Substitutions in an antibody Fv against holo-[acyl-carrier protein] synthase

The target is holo-[acyl-carrier protein] synthase, or possibly one domain of it. The site spans helices and adjoining loops, with exposed hydrophobic side chains among charged ones. All structures and binding effects here are computed predictions, and nothing has been measured.

Target sequence: MADGLQTVKNWILDRHPERDDIAPDLDLIENRLIDSLSFVEFVFLLEQESGTAIQMETLEVESIRTLGAIEQHFFKAPAEVQA

Starting Fv: VH: QVQLVQSGAEVKKPGASVKVSCKGSGYTFTFYATHWVRQAPGQRLEWIGEIFPLLDMLKYNQKFKGRVTLTVDISASTAYMELSSLRSEDTAVYYCARLLAFYYGWIWGQGTLVTVSS VL: DVVMTQSPLSLPVTPGEPASISCRSSQSRLYSNGNIYLNWYLQKPGQSPQLLIYGDSNRASGVPDRFSGSGSGTDFTLKISRVEAEDVGVYYCMQMSSYASTFGQGTKVEIK

In silico complex, binder last:
């Protein structure tokens, strides 16, 4: 993982020094790794690292719930998914 | 433009409950946390808690545990703070506030005076 | 809990002169990502608090440039380079964390 996803993961870990790592299926919201204080900054980071403009009105919470979901929704190109 | 408009002043007796509303406009209500703060006469601002509808997340100041309930009505873009078992020291102005996008500061409602007296 | 301590608690000022308000936190507000979640608010008489400074040193929209914020991990300062009559009120520093938000005691600025 040497891409924008690793940058997002590291950003989360930097804010939570009690954790060594985040499994791809760990719920970021239930574990308070993303919360109200960090949310806007998180969305901006996600836009920057994925190159995707994010419309807050259409953002589905499940797309950001885990690192696996973030990878699928923001870091895999739709055309390349079929290949 | 973002606005937070609170319900009017309340006079309550000790032991009663009060429910203060905070209607937000000019933003997508679910995407921002609503904070609640109070200020007793001559006292500092005191954070009560927050509710963040998008993530279904609640935080409470431990001082108020068991007496405060924060809720939202998403269709009405309105947050509510209910404080039960009122005491005279709960007399205060109660504020709602919302986190500014791109800034880590808050914008505030106009305040709601709650007076608890016998 | 992070305790925020302001000084002075009362600050009589002469219009046209500078003013300085200090805020100390019981724990560092500098996060590993470089962010500081420290704000300054002004509560004018009869009004709700208004944001002046966010993130230690950034002026909120519409705030005059005579207001400036600075600080380190535990020690923060709000400066008013030239006080005007409309600057009277109570100034609060505030910290935000994942667990709670806390305020300083307030500094009452008034014309002497």
């Amino acid at each position: 993982m040497a891409d924008g996803l690793q940058t997002v993961k590291n950003w989360i870990l930097d804010r939570h020094p009690e954790r060594d790592d985040i499994a791809p299926d760990l719920d970021l919201i239930e574990n308070r790794l993303i919360d109200s204080l960090s949310f806007v900054e998180f969305v901006f980071l996600l836009e920057q690292e994925s190159g995707t403009a994010i419309q807050m009105e259409t953002l589905e919470v499940e797309s950001i719930r885990t690192l696996g979901a973030i990878e699928q929704h923001f870091f895999k190109a739709p055309a390349e998914v079929q290949a | 433009q973002v606005q937070l408009v609170q319900s009017g002043a309340e006079v309550k007796k000790p032991g009663a409950s009060v429910k203060v509303s905070c209607k937000g406009s000019g933003y997508t209500f679910t995407f921002y946390a609503t904070h609640w703060v109070r200020q007793a006469p001559g006292q500092r601002l005191e954070w009560i808690g927050e509710i963040f509808p998008l993530l279904d997340m609640l935080k409470y100041n431990q001082k108020f545990k068991g007496r405060v309930t924060l809720t939202v009505d998403i269709s009405a873009s309105t947050a509510y703070m209910e404080l039960s078992s009122l005491r005279s020291e709960d007399t205060a102005v109660y504020y709602c506030a919302r986190l500014l996008a791109f800034y880590y500061g808050w914008i505030w409602g106009q305040g709601t005076l709650v007076t608890v007296s016998s | 809990d992070v305790v925020m301590t302001q000084s002075p608690l009362s600050l009589p000022v002469t219009p046209g002169e500078p003013a300085s308000i200090s805020c100390r936190s019981s724990q560092s507000r500098l996060y590993s990502n470089g962010n500081i979640y420290l704000n300054w608010y002004l509560q004018k008489p009869g009004q709700s608090p208004q944001l002046l400074i966010y993130g230690d040193s950034n002026r909120a929209s519409g705030v005059p440039d005579r207001f400036s914020g600075s600080g380190s991990g535990t020690d923060f300062t709000l400066k008013i380079s030239r006080v005007e009559a409309e600057d009277v009120g109570v100034y609060y520093c505030m910290q935000m964390s994942s667990y709670a938000s806390t305020f300083g005691q307030g500094t009452k600025v008034e014309i002497k």

Numbering runs sequentially along each chain, and binder residues are marked heavy or light. In the starting model, heavy CDR-H2 covers target I29, D35, S36 and F39, while heavy F31 in CDR-H1 rests on target M56 and E57. CDR-H3 reaches target V40, E41 and F44, and the light chain meets target D14, R15, D35, L37 and E41. Each variant is made from, and compared with, the best design so far, called the reference.

1. Heavy K59H, in CDR-H2, is predicted to be beneficial. The lysine forms a salt bridge with target D35, whereas the histidine lies against target R32 and hydrogen bonds to it. Other contacts shift too: light Y99 meets target R32 and heavy L99 meets target L37, while heavy L58 loses its backbone hydrogen bond to target R32. A mostly uncharged ring is plausibly a better neighbour for arginine than a positive lysine. This variant becomes the reference.

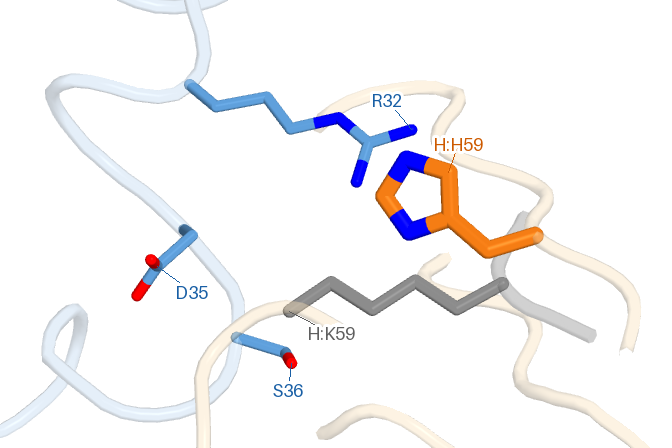
Heavy K59H near target R32, D35 and S36, with the old side chain in gray, the new one in orange and target residues in blue. Throughout, dashed lines are the polar contacts of just the one model drawn; the text goes by what most predictions agree on, which may be fewer bonds.

2. Heavy Y104K, in CDR-H3, ranks better. Although the tyrosine contacts target E41 in the starting model, it has no consistent partner in the reference, and the lysine finds none either. The differences appear in CDR-H1, where heavy T28 gains target M56 and heavy F31 trades target E57 for F39 and V43. That hydrophobic packing may help, but the contacts do not show how the lysine would bring it about. The substitution is carried forward.

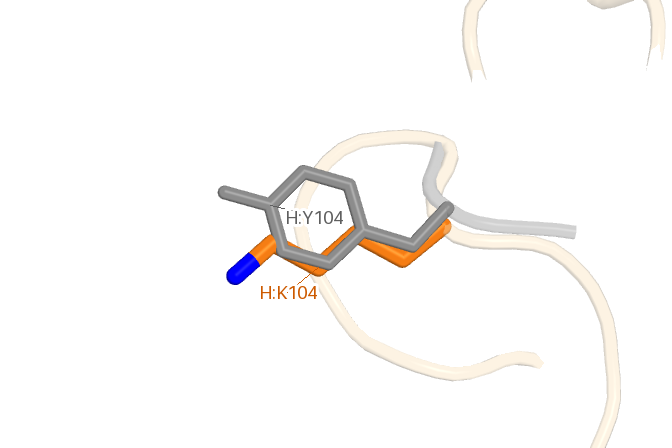
Heavy Y104K, with no target residue near enough to be drawn.

3. Light M96V, in CDR-L3, is predicted to be strongly deleterious. Both side chains touch target L37, but the CDR-H1 contacts just gained with target F39, V43 and M56 disappear. Perhaps the shorter, branched valine can reach the leucine only if the Fv sits differently, at a cost elsewhere in the site. Methionine stays.

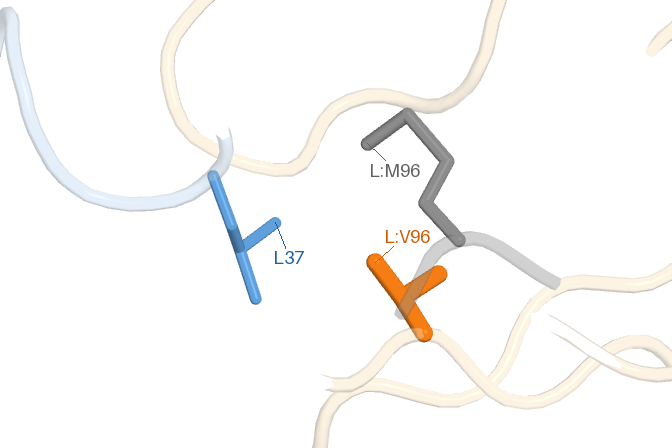
Light M96V beside target L37.

4. Heavy A101V, in CDR-H3, comes out neutral. Alanine only grazes target V40, and the larger valine makes fuller contact, but light Y37 loses its contact with target L37. The gain and the loss may cancel, and the reference is unchanged.

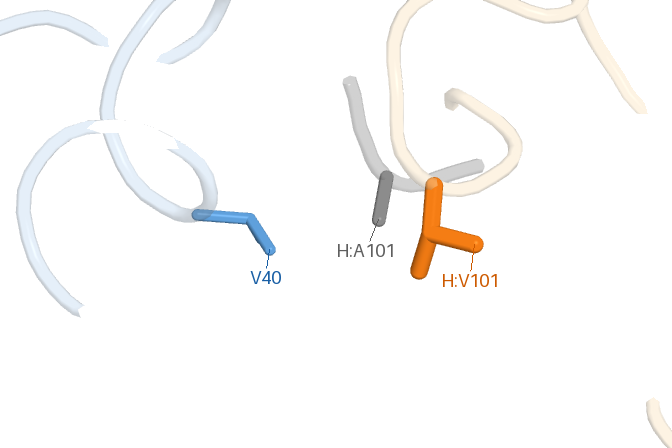
Heavy A101V beside target V40.

5. With heavy F31E, in CDR-H1, the design ranks worse. The phenylalanine sits against a hydrophobic cluster of target F39, V43, M56 and L59. Glutamate keeps only target M56 and brings a negative charge close to target E57. Heavy T28 and L55 also lose packing, and heavy H59 loses its hydrogen bond to target R32. Poorer hydrophobic coverage and charge repulsion probably both contribute, and the substitution is dropped.

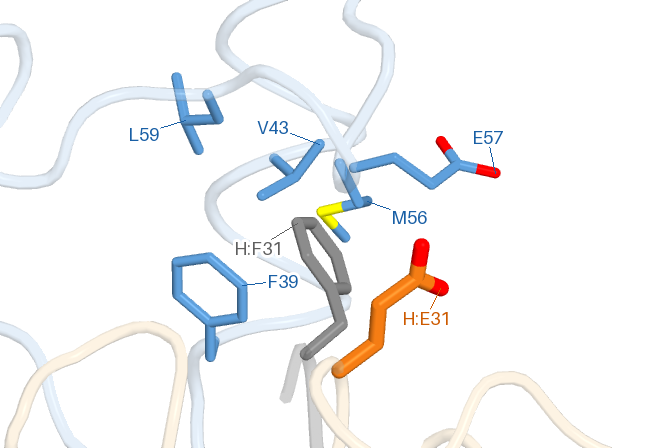
Heavy F31E among target F39, V43, M56, E57 and L59.

6. Heavy H35N, in CDR-H1, ranks far worse. The histidine makes only marginal contact with target S36, and the asparagine has no lasting target contact, a difference too small to explain the result. This position commonly faces the junction of the heavy and light domains, so histidine might support the binding loops, but that is conjecture. The reference keeps it.

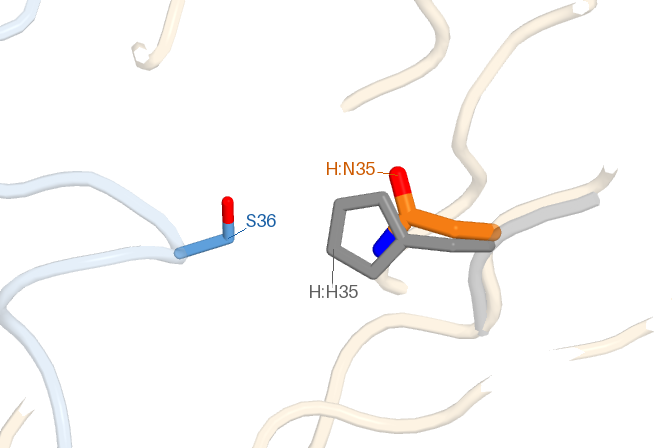
Heavy H35N near target S36.

7. The prediction for heavy T28V, in CDR-H1, is beneficial. Threonine touches target M56 and hydrogen bonds to target E57. Valine has nearly the same shape, with a methyl in place of the hydroxyl, and rests against both residues. An exposed hydrogen bond competes with water and often adds little, so nonpolar contact may be worth more here. This variant becomes the reference.

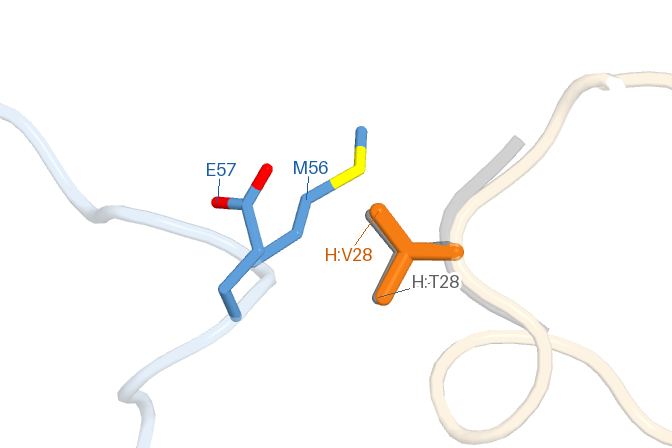
Heavy T28V with target M56 and E57.

8. Heavy Y103T, in CDR-H3, is predicted to be neutral. The tyrosine lies across target L37, S38 and E41 and hydrogen bonds to the glutamate, while threonine makes no persistent contact. Those interactions look substantial, yet they apparently contribute little on balance. The substitution is not adopted.

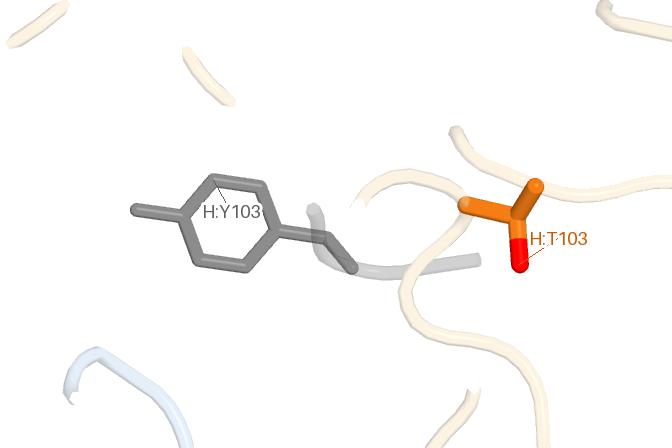
Heavy Y103T, with the old binder superimposed on the new pose and no target residue close enough to draw.

9. Heavy Y103N ranks about level with the reference. Asparagine retains contact with target L37 but gives up target S38 and E41, including the hydrogen bond. Together with the threonine result, this suggests that the position needs neither an aromatic ring nor a bond to target E41. With no advantage to switching, tyrosine remains.

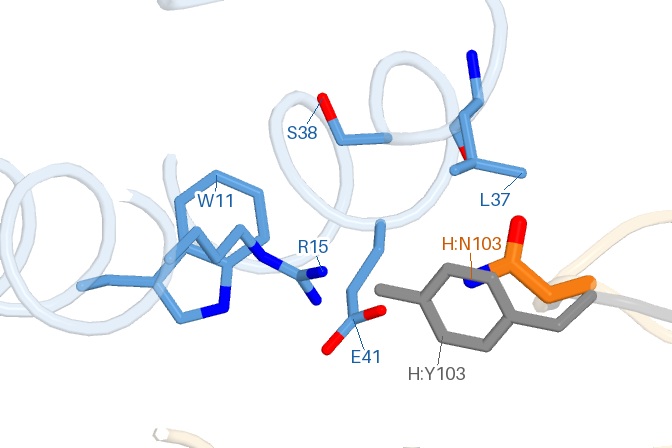
Heavy Y103N among target W11, R15, L37, S38 and E41.

10. Heavy F31Y is predicted to be strongly deleterious. Tyrosine still touches target M56 and adds hydrogen bonds to the backbone of target M56 and E57 and to the E57 side chain. However, it leaves target F39 and V43, and heavy V28 loses target M56 and E57. The hydroxyl seems to draw the ring toward polar partners, whose bonds do not repay the lost hydrophobic contact. Phenylalanine is retained.

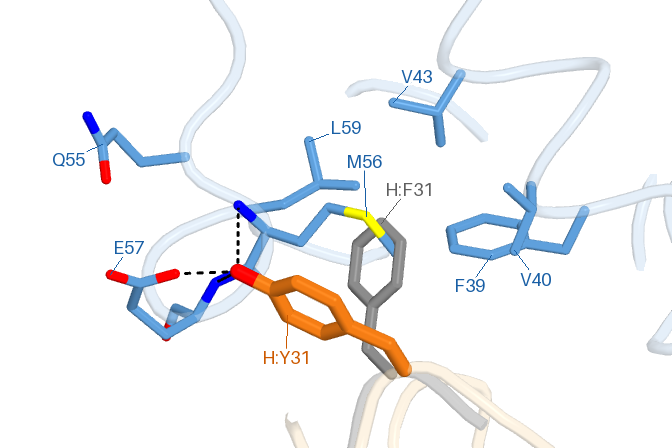
Heavy F31Y with nearby target residues, including F39, V43, M56 and E57.

11. For heavy H59D, the predicted effect is neutral. A salt bridge to target R32 replaces the histidine's hydrogen bond and packing, while heavy L55 gains target D35 and heavy M57 gains target R32. Since histidine and aspartate do similarly and lysine does worse than histidine, compatibility with the arginine may matter more than the particular kind of bond. Histidine stays in the reference.

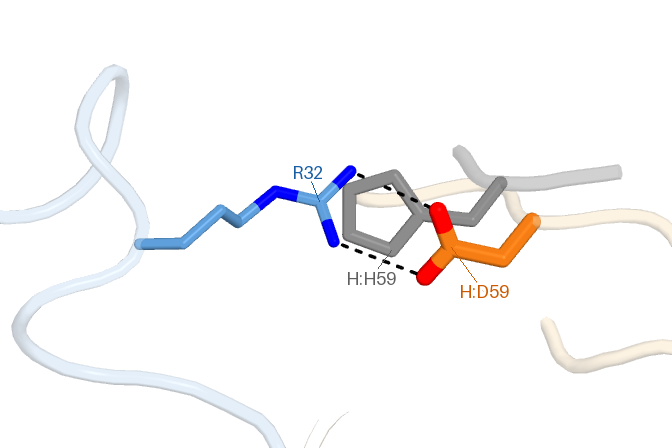
Heavy H59D beside target R32.

12. Heavy F31N ranks far worse. Asparagine touches target M56 and hydrogen bonds to its backbone, but does not reach target F39 or V43, and heavy V28 comes away from target M56. Glutamate, tyrosine and asparagine all give up the same hydrophobic patch, which makes that loss the likeliest shared cause. The variant is discarded.

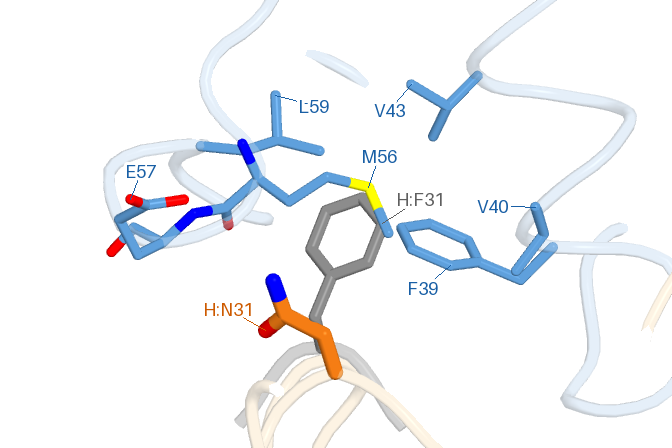
Heavy F31N among target F39, V40, V43, M56, E57 and L59.

13. Heavy M57I, in CDR-H2, is predicted to be deleterious. Either residue contacts target I29 and D35, so the visible differences lie elsewhere. Heavy D56 gains a salt bridge with target R65 and heavy Y103 meets target R15, but heavy V28 loses target M56 and E57, and heavy H59 loses its hydrogen bond to target R32. The stiffer, beta-branched isoleucine may shift the fit unfavorably. Methionine is kept.

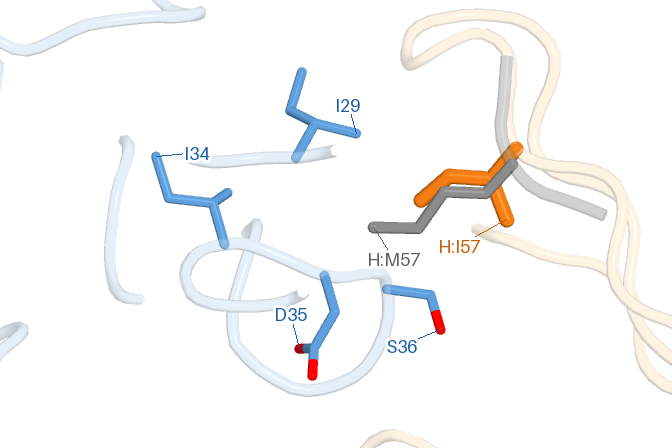
Heavy M57I near target I29, I34, D35 and S36.

14. Heavy F102P, in CDR-H3, ranks worse. Phenylalanine spans target E41 and F44, whereas proline reaches only the glutamate. Losing the aromatic contact is a reasonable explanation, although proline also restricts the loop backbone, and this variant cannot separate the two effects. The reference stands.

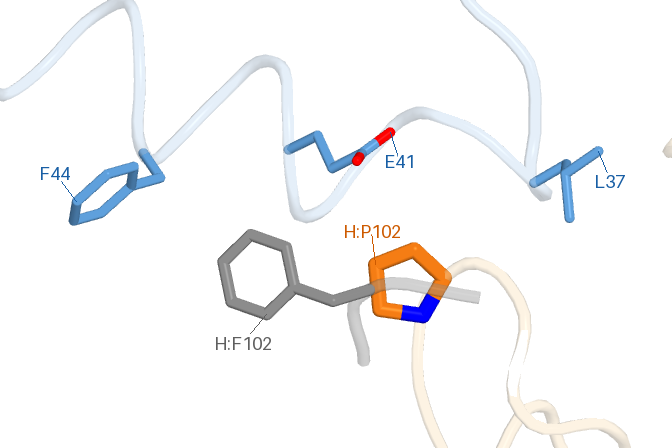
Heavy F102P with target L37, E41 and F44.

15. With heavy L55I, in CDR-H2, the design ranks far worse. Isoleucine keeps the leucine's contacts with target I29 and F39 and even adds target V61. In CDR-H1, though, heavy V28 loses target M56 and E57, and heavy F31 exchanges target F39 for E57. Moving the branch point closer to the backbone may change how the neighbouring loop sits on the target, outweighing the local gain. Leucine stays.

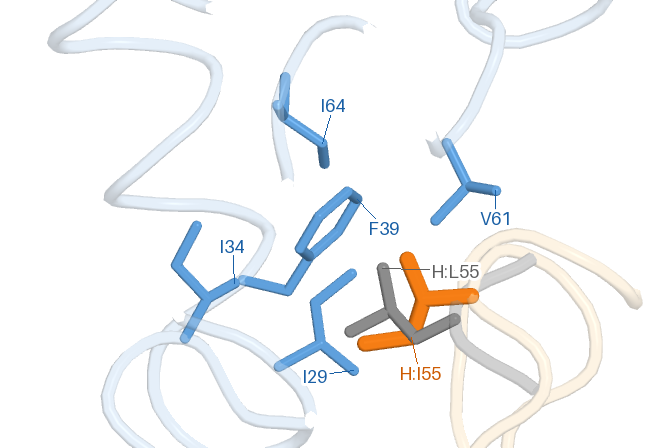
Heavy L55I among target I29, I34, F39, V61 and I64.

The best design overall is variant 7, which combines heavy K59H, Y104K and T28V. It ranks far better than the starting Fv, and its interface is predicted with confidence.

Final Fv: VH: QVQLVQSGAEVKKPGASVKVSCKGSGYVFTFYATHWVRQAPGQRLEWIGEIFPLLDMLHYNQKFKGRVTLTVDISASTAYMELSSLRSEDTAVYYCARLLAFYKGWIWGQGTLVTVSS VL: DVVMTQSPLSLPVTPGEPASISCRSSQSRLYSNGNIYLNWYLQKPGQSPQLLIYGDSNRASGVPDRFSGSGSGTDFTLKISRVEAEDVGVYYCMQMSSYASTFGQGTKVEIK

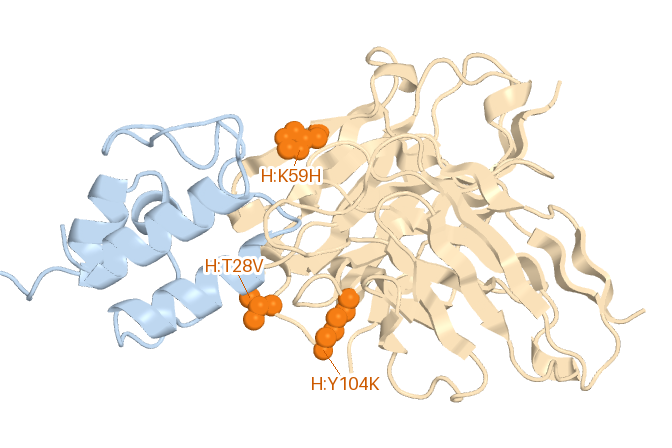
The whole final complex, with the target in pale blue, the binder in pale orange and the side chains of heavy V28, H59 and K104 as orange spheres.

Against this target, the predictions favor nonpolar coverage of target F39, V43 and M56 by CDR-H1, with phenylalanine at heavy 31 and valine rather than threonine at heavy 28. In CDR-H2, they favor leucine at heavy 55 and methionine at heavy 57 against target I29, and histidine or aspartate at heavy 59 facing target R32. Phenylalanine at heavy 102 suits target F44, and methionine at light 96 suits target L37. Histidine at heavy 35 and lysine at heavy 104 are also preferred, though their own contacts do not explain why. There is more freedom at heavy 101, which accepts valine, and at heavy 103, which accepts smaller polar residues.

The changes to avoid are polar groups at heavy 31, lysine at heavy 59, proline at heavy 102, and beta-branched replacements at heavy 55, heavy 57 or light 96. Those branched replacements look conservative and keep their local contacts, yet each comes with lost CDR-H1 packing. Here the predictions favor preserving that packing over gaining a hydrogen bond or salt bridge at its expense.